The target was UPF0102 protein H8696_03905, from Bacteria.

Target sequence: MSRMLKDVGDRGEALAAAYLESKGCRILARNFRTKMGELDIVAQEPGNRVVFVEVKTRRGNLYGSGAEAVTAAKQRHLLLAAEVFLSQRKLWDLPMRFDVVEITWRGDEPLIRHIENAFGA

Starting minibinder: MTPEESEEIADVVIALIELGKLKDLKLKDEDGILEVSYKPKNKSLARFFSGKRTYTVSKEAFERVLAAAQQ

Predicted starting complex, target first:
């Protein structure tokens, strides 16, 4: 059970990365961990904007249930982790945003939902 | 907050100070605990939490990171 759930999550993140690349993004990092939080995917658009992407994976038919919102506490942790990333890579002056990519699995068939600017402003 | 989290926050704040990427920096020392507040200059980051960041870090951790950065 836990190995199967981990495999589903790993497939979801890999699919999200491939999806972002198909949209012209460059993947800067995956699974970037800090003491304060973790960034699932960090991507860069062709126009230089840095996009911090939270990947959510679901199984079954969840049509119409909407994506679960990122809590205020999670947003604070993601923001500090993003600031750590920008500090270490010296990308301070670039515009950025937070997105969610939701992967819903029906068996082996994925459905991708990309939510730009999922939180902030 | 763990000592490691305090050091990570201090690293970020000191790096941003050195690069001139902060404004309205304030440090309030209360019995060995620093309340650090600032506003990031990056316009995208400024849209979160009314543009203000506030962290509580150990003064010891902050001073250790500062001393290391001055070498």
């Amino acid at each position: 059970m836990s190995r199967m759930l981990k495999d589903v999550g790993d497939r979801g993140e890999a699919l999200a990365a491939a999806y972002l690349e198909s949209k012209g993004c460059r993947i800067l990092a995956r699974n970037f961990r800090t003491k304060m939080g973790e960034l699932d995917i960090v991507a860069q658009e062709p126009g230089n904007r840095v996009v911090f992407v939270e990947v959510k994976t679901r199984r079954g038919n969840l049509y119409g249930s909407g994506a679960e919102a990122v809590t205020a506490a999670k947003q604070r942790h993601l923001l500090l982790a993003a600031e750590v990333f920008l500090s270490q890579r010296k990308l301070w002056d670039l515009p950025m945003r937070f997105d969610v990519v939701e992967i819903t699995w029906r068996g082996d068939e994925p459905l991708i939902r990309h939510i730009e600017n999922a939180f902030g402003a | 907050m763990t000592p490691e989290e305090s050091e990570e926050i201090a690293d970020v704040v000191i790096a941003l100070i050195e690069l001139g990427k902060l404004k309205d920096l304030k440090l309030k020392d209360e019995d060995g605990i620093l309340e650090v507040s600032y506003k990031p200059k990056n316009k995208s980051l400024a849209r979160f939490f009314s543009g203000k960041r506030t962290y509580t870090v150990s003064k010891e951790a902050f001073e250790r990171v500062l001393a290391a950065a001055q070498q």

Every structure and binding outcome described here was computed, not measured.

## Round 1

The binder received Leu16Met + Tyr38His + Ser44Asn. Leu16 had rested against the target's Trp92, Tyr38 had hydrogen-bonded to its Glu83, and Ser44 had lain against its Pro95 and Met96, bonding to the Met96 backbone.

Carrying these substitutions, the modelled complex appeared far less stable than with the parent sequence (the best design so far, here the starting one), and they were dropped. No reliable pose emerged. Histidine may have been too short to reach the target's Glu83, or asparagine too large for serine's place.

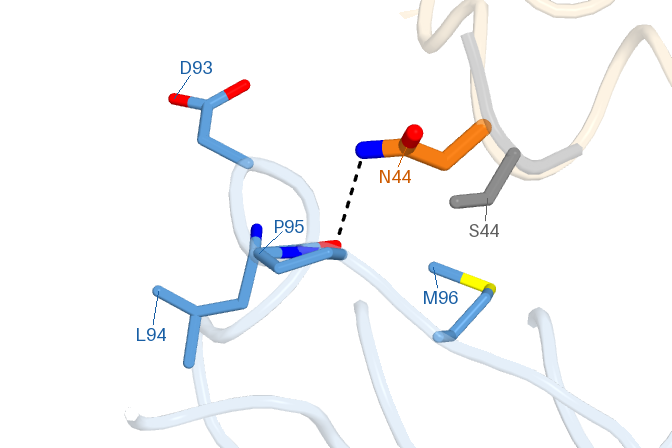
Ser44Asn near the target's Pro95 and Met96, with the old side chain gray, the new one orange and target residues blue. Dashes in these pictures mark polar contacts in a single prediction; the text counts only contacts that most of the models share.

## Round 2

Val12Arg + Ser44Met changed a first-helix valine that touched the target's Val84, along with the serine bonded to its Met96 backbone.

The predicted affinity trailed far behind that of the parent sequence, which stayed. The variant could not be placed with confidence. Both replacements were much longer than the originals, so crowding at either site was plausible.

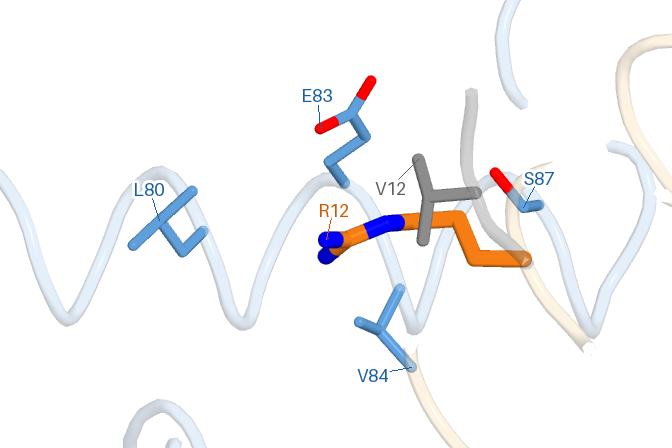
Val12Arg with the target's Leu80, Glu83, Val84 and Ser87.

## Round 3

Next came Glu4Asp + Phe48Asn + Tyr55Arg. On the target, Glu4 had touched Lys35, Tyr55 had touched Leu80, and Phe48 had nestled among Leu79, Met96, Phe98, Phe119 and Gly120.

The variant's predicted binding underperformed the parent sequence, and it was set aside. Its pose was uncertain. Exchanging aromatic rings for polar groups beside hydrophobic surface was a likely cost.

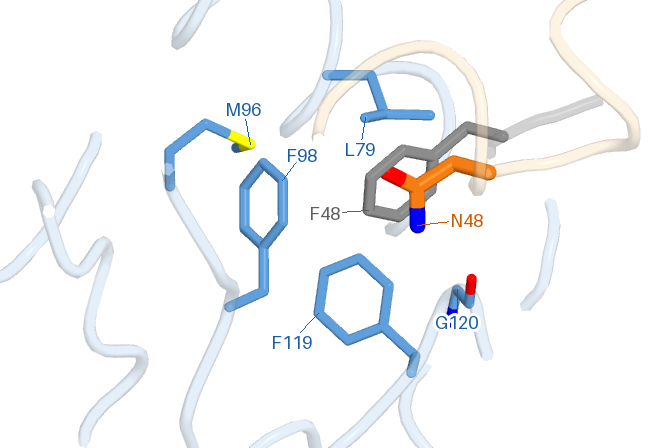
Phe48Asn amid the target's Leu79, Met96, Phe98, Phe119 and Gly120.

## Round 4

Arg53Val was made alone, in the binder's third strand. The arginine had lain along the target's Leu79 and formed a salt bridge with its Glu83.

Computed affinity decreased relative to the parent sequence, so arginine stayed. No dependable pose was found. Short, uncharged valine could not pair with a carboxylate, which suggested that arginine's charge and reach mattered.

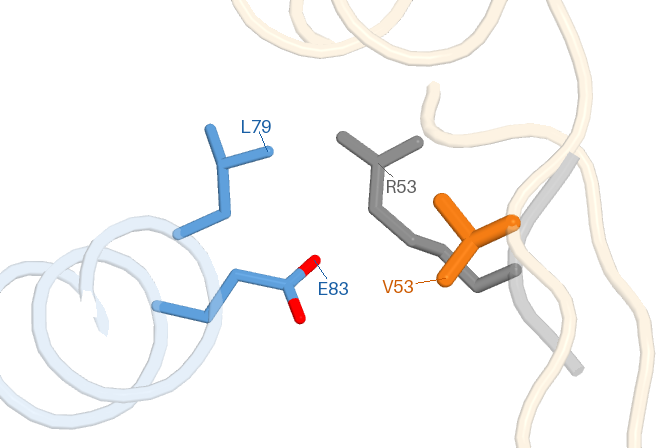
Arg53Val beside the target's Leu79 and Glu83.

## Round 5

This round combined Asn42Ser + Arg47Phe + Arg53Lys. Asn42 had hydrogen-bonded to the target's backbone at Trp92 and Leu94, Arg47 had touched its Ala121, and Arg53 had paired with its Glu83.

The modelled complex appeared much less stable than with the parent sequence, and nothing was kept. The binder's placement was unresolved. Lysine preserved the charge at 53, but serine may have fallen short of the backbone that asparagine reached.

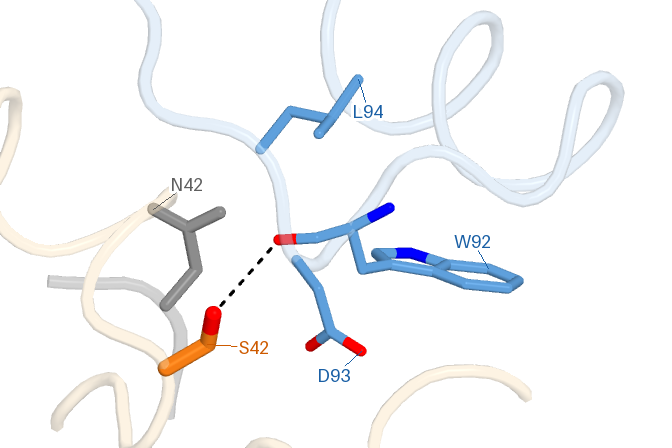
Asn42Ser next to the target's Trp92, Asp93 and Leu94.

## Round 6

The substitutions were Glu5Gln + Phe48Met + Tyr55Leu. Glu5 had lain against the target's Lys35 and Met36, Phe48 in the hydrophobic patch around its Phe98, and Tyr55 against its Leu80.

The predicted affinity exceeded that of the parent sequence, and this variant became the new parent. Gln5 kept its packing and added a hydrogen bond to the target's Lys35 backbone, something an amide can donate and a carboxylate cannot. Met48 still met the target's Met96, Phe98 and Gly120, while Leu55 only grazed its Leu80. Elsewhere, the binder's Val12 reached the target's Glu83, and Tyr38 lost its bond to that glutamate. The new backbone bond may have helped, though no substitution was isolated.

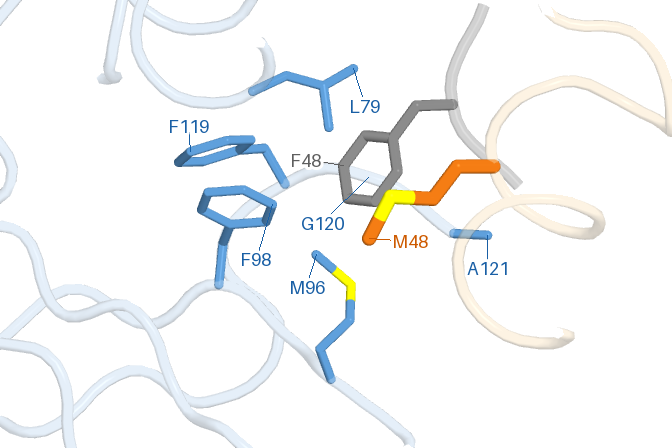
Phe48Met among the target's Leu79, Met96, Phe98, Phe119 and Gly120.

## Round 7

Gln5Leu + Arg47Trp replaced the glutamine bonded to the target's Lys35 backbone and an arginine that only brushed its Ala121.

In the prediction, binding greatly underperformed the parent sequence, and both substitutions were discarded. There was no trustworthy pose. Leucine could not make glutamine's hydrogen bond, and the bulky tryptophan may have added a penalty.

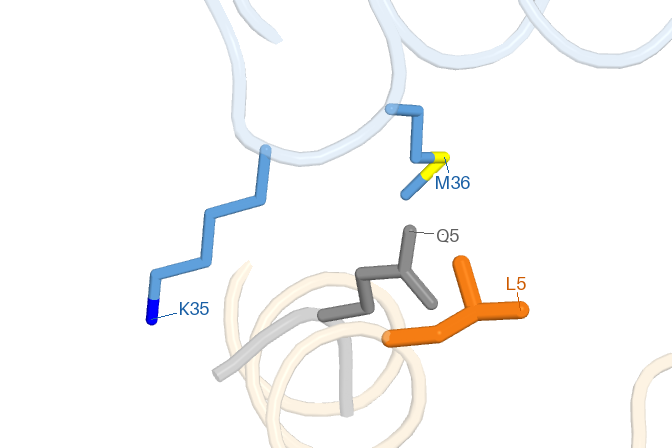
Gln5Leu by the target's Lys35 and Met36.

## Round 8

Glu8Asp + Ile9Val shortened neighbouring residues of the first helix. On the target, Glu8 had touched Thr34, Lys35 and Val84 and hydrogen-bonded to the backbone of Lys35 and Met36; Ile9 had rested on Met36.

Expected affinity fell far below that of the parent sequence, which was retained. No convincing complex was modelled. Each residue kept its chemistry but lost a carbon, so reach, or the weaker helix preference of the replacements, may have been responsible.

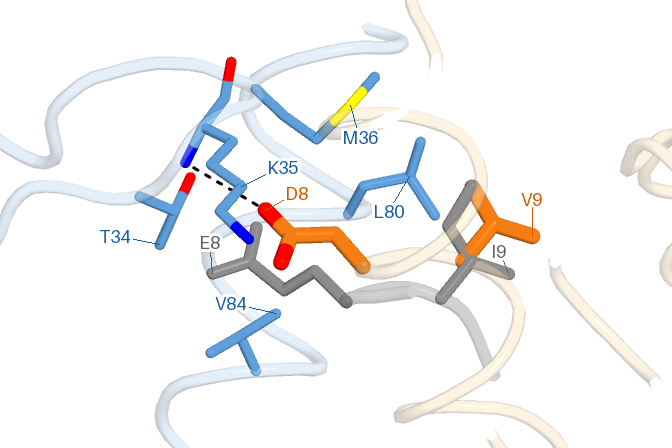
Glu8Asp + Ile9Val with the target's Thr34, Lys35, Met36, Leu80 and Val84.

## Round 9

The binder received Tyr38Trp + Met48Leu + Arg53Tyr. Tyr38 had been in marginal contact with the target's Glu83, Arg53 had formed a salt bridge to it, and Met48 had covered the target's Met96, Phe98 and Gly120.

With these, the computed complex appeared far less stable than with the parent sequence, and none was carried forward. The pose was unreliable. Removing the positive charge at 53 was a likely contributor, consistent with round 4.

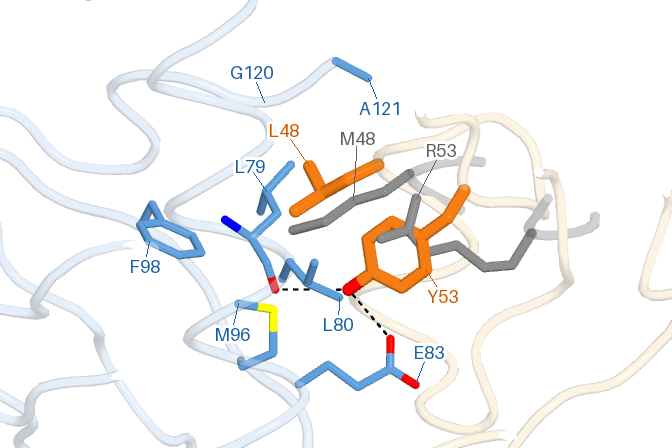
Met48Leu + Arg53Tyr near the target's Leu79, Glu83, Met96 and Phe98.

## Round 10

Glu4Gln + Phe49Val altered a residue touching the target's Lys35 and a loop residue resting on its Leu79.

The predicted affinity roughly equalled that of the parent sequence, which remained in place. Gln4 still touched the target's Lys35. Val49 scarcely reached its Leu79, but the binder's Arg53 picked up contact there. Unless opposing effects cancelled, neither the charge at 4 nor the ring at 49 seemed essential.

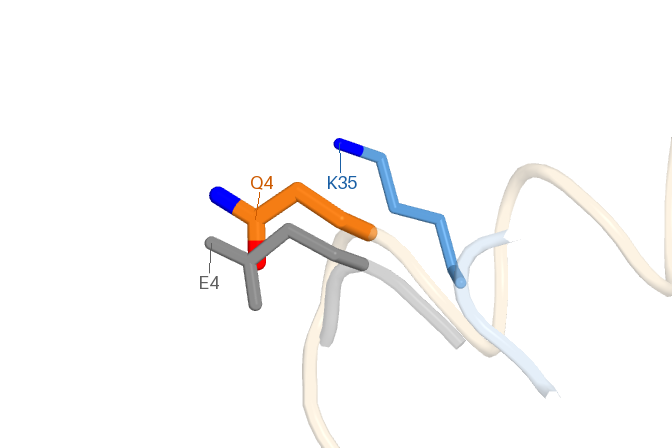
Glu4Gln beside the target's Lys35.

## Round 11

This round tested Gln5Phe + Lys21Arg + Leu55Ile. Gln5 had bonded to the target's Lys35 backbone, Lys21 had lain on its Trp92 and formed a salt bridge with its Asp93, and Leu55 had grazed its Leu80.

The variant's modelled binding fell well short of the parent sequence, and it was dropped. It had no confident placement. The substitutions at 21 and 55 were conservative, so suspicion fell on phenylalanine, which, like leucine earlier, lacked glutamine's amide.

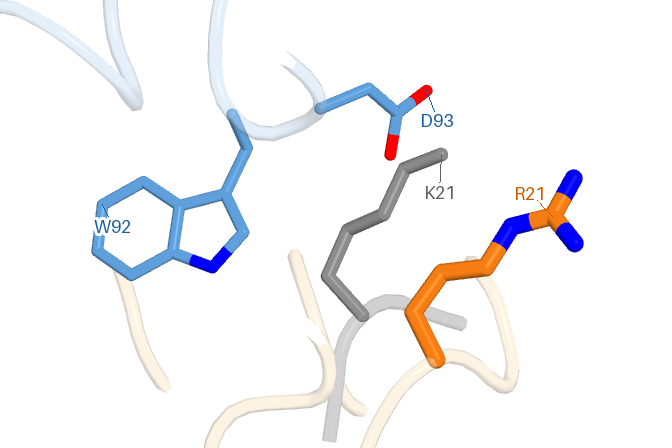
Lys21Arg near the target's Trp92 and Asp93, with the variant laid onto the earlier design's pose.

## Round 12

Leu16Met was made by itself, where the first helix met the target's Trp92.

Predicted affinity increased relative to the parent sequence, and Met16 was carried forward. Methionine kept the contact with the target's Trp92, and the binder's Val12 now touched that ring too. Lys21 stopped packing against the target's Asp93. A flexible, unbranched side chain may have let the helix settle better against the indole. In hindsight, the loss in round 1 probably came from the other substitutions, although the background differed.

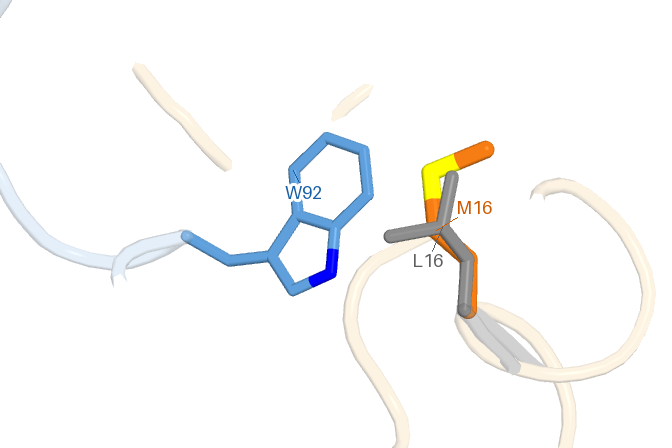
Leu16Met against the target's Trp92.

## Round 13

The substitutions were Glu8Ile + Leu19Arg + Asn42Ser. Glu8 had bonded to the target's backbone at Lys35 and Met36, Asn42 to its backbone at Trp92 and Leu94, and Leu19 had lightly touched its Trp92.

The modelled complex appeared far less stable than with the parent sequence, which stood. No credible pose was obtained. Backbone hydrogen bonds at both ends of the interface were put at risk together, a plausible cause.

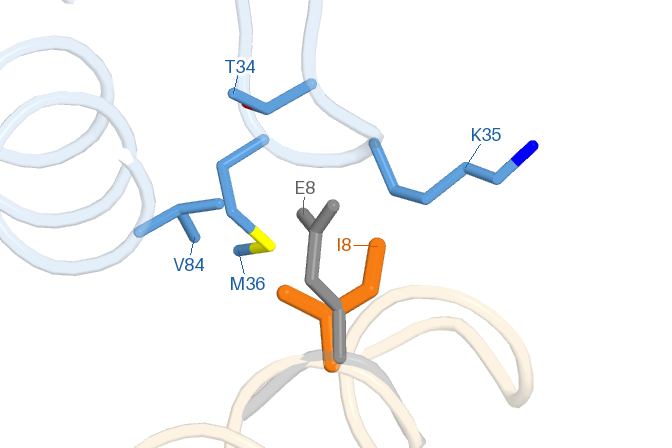
Glu8Ile by the target's Thr34, Lys35, Met36 and Val84, with the variant laid onto the earlier design's pose.

## Round 14

Leu19Glu + Asn42Gln + Phe49Tyr changed the leucine grazing the target's Trp92, the asparagine bonded to its Trp92 and Leu94 backbone, and the phenylalanine on its Leu79.

The computed affinity trailed that of the parent sequence, and the set was not kept. Yet Glu19 gained a salt bridge to the target's Lys90 and a hydrogen bond to its Trp92, and Tyr49 bonded to its Glu83. Gln42 held the target's Leu94 backbone but lost that of Trp92. The binder's Val12 also left the target's Trp92, and Met48 shifted from its Met96 toward Leu79 and Phe119. These losses may have outweighed the new polar contacts, which must compete with water.

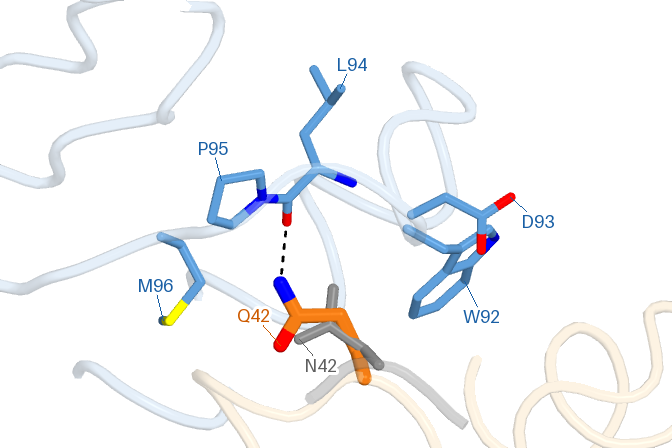
Asn42Gln along the target's loop from Trp92 to Pro95.

## Round 15

Next came Glu8Tyr + Val12Asp + Arg53Val. Glu8 had held the target's Lys35 and Met36 backbone, Val12 had sat against its Glu83, Val84 and Trp92, and Arg53 had paired with its Glu83.

Predicted binding underperformed the parent sequence by a wide margin, and all were rejected. The pose could not be established. Arg53Val had already been unfavorable alone, and Asp12 would have put a negative charge close to the target's Glu83.

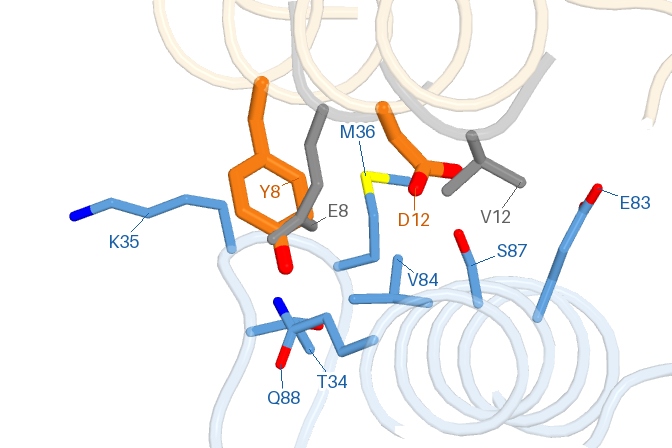
Glu8Tyr + Val12Asp with the target's Lys35, Met36, Glu83, Val84 and Ser87.

## Round 16

Glu4Trp + Leu45Met replaced the glutamate touching the target's Lys35 and a second-helix leucine lying against its Trp92 and Met96.

Modelled affinity decreased sharply relative to the parent sequence, which was kept. No well-defined complex resulted. Tryptophan's bulk or the loss of leucine's branched shape could have been responsible; the contacts did not settle it.

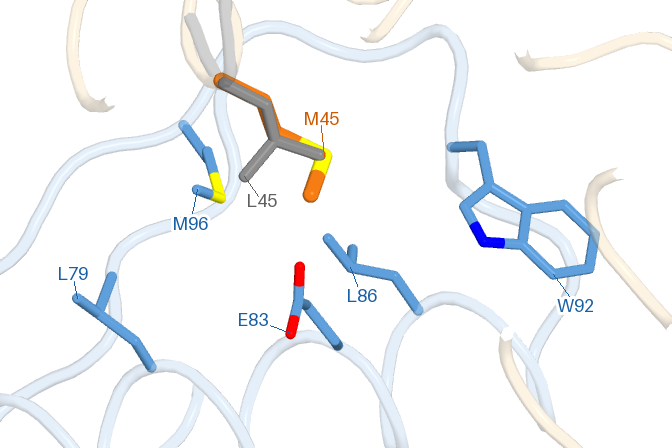
Leu45Met among the target's Leu79, Glu83, Leu86, Trp92 and Met96.

## Round 17

Leu19Ile was the only substitution, at a residue just within reach of the target's Trp92.

Carrying it, the predicted complex appeared less stable than with the parent sequence, so leucine stayed. Ile19 made no persistent contact with the target. So light a contact hardly explained the decline; isoleucine's branch next to the backbone may also have suited the helix less well.

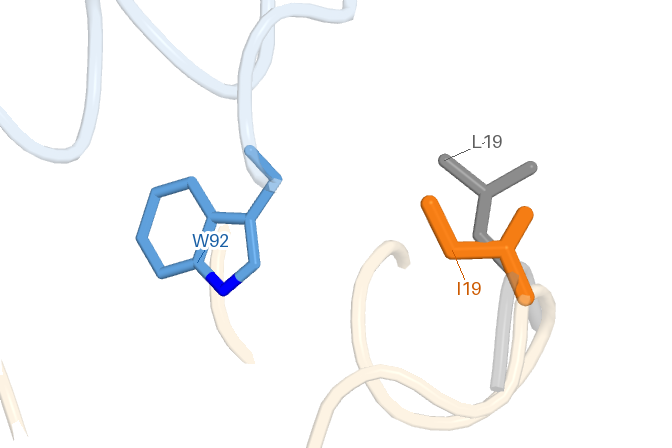
Leu19Ile near the target's Trp92.

## Round 18

Ile9Leu + Ala15Asp changed two first-helix residues. Ile9 had rested on the target's Met36, and Ala15 had only skimmed its Ser87.

The expected affinity surpassed that of the parent sequence, and both were adopted. Leu9 spanned the target's Met36 and Leu80. Asp15 hydrogen-bonded to its Ser87 and Trp92 and formed a salt bridge with its Lys90. A carboxylate seemed well matched to this cluster of hydrogen-bond donors, though the gain could not be divided between the substitutions.

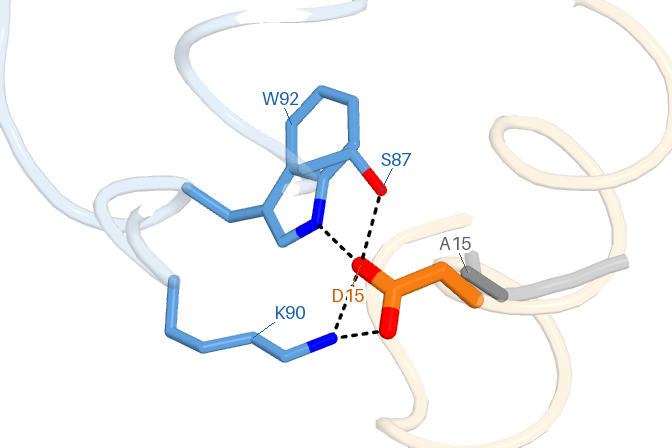
Ala15Asp with the target's Ser87, Lys90 and Trp92.

## Round 19

The binder received Asp31Asn + Phe49Asp + Phe62Tyr. Phe49 had lain on the target's Leu79, while Asp31 and Phe62 had no lasting target contact.

The variant's predicted binding outperformed the parent sequence, and all three were kept. Asp49 still touched the target's Leu79 and formed a salt bridge with its Arg76. The binder's Tyr38 regained its bond to the target's Glu83, and Val12 reached its Ser87. Asn31 and Tyr62 still made no steady contact. The new charge pair was the most direct explanation, but indirect effects of the other two could not be excluded.

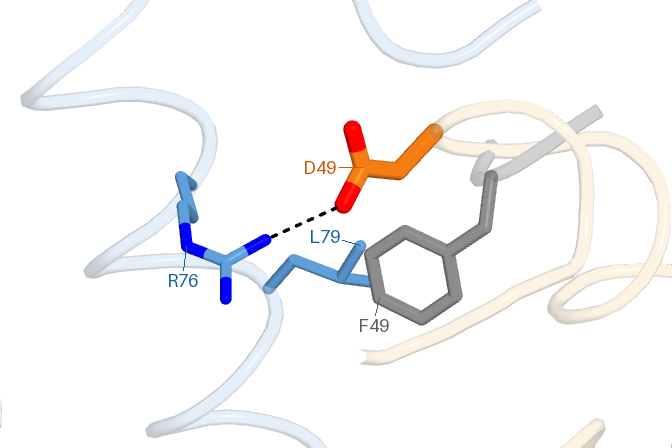
Phe49Asp by the target's Arg76 and Leu79, with the old binder laid onto the new pose.

## The final design

The round 19 variant was the best overall, with a confidently modelled interface and predicted binding far better than at the start. It carried Glu5Gln + Ile9Leu + Ala15Asp + Leu16Met + Asp31Asn + Phe48Met + Phe49Asp + Tyr55Leu + Phe62Tyr.

Final sequence: MTPEQSEELADVVIDMIELGKLKDLKLKDENGILEVSYKPKNKSLARMDSGKRTLTVSKEAYERVLAAAQQ

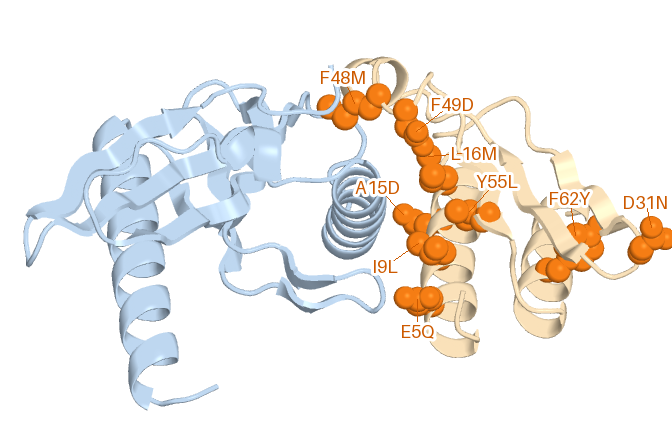
The final complex, with the target pale blue, the binder pale orange and side chains that differ from the start as orange spheres.

## What the predictions favored

The predictions favored moderately sized nonpolar side chains on the target's hydrophobic surface: binder Leu9 on Met36 and Leu80, Val12 on Val84 and Trp92, Met16 on Trp92, Leu45 on Trp92 and Met96, and Met48 on Met96 and Phe98. Met16 was the only improvement shown by a lone substitution.

The target's exposed backbone called for polar groups of suitable length, with binder Gln5 and Glu8 at Lys35, Asn42 at Trp92 and Leu94, and Ser44 at Met96. Its charges were met by complementary ones: binder Asp15 for Lys90, Lys21 for Asp93, Asp49 for Arg76, and Arg53 for Glu83.

The clearest things to avoid were valine at binder position 53 and isoleucine at 19, each predicted to weaken binding alone. Combined substitutions also argued, less directly, against replacing Glu8, Asn42 or Ser44, against hydrophobic residues at 5, and against charge at 12. Extra polar contacts did not guarantee a predicted gain when existing packing and backbone bonds were lost alongside them.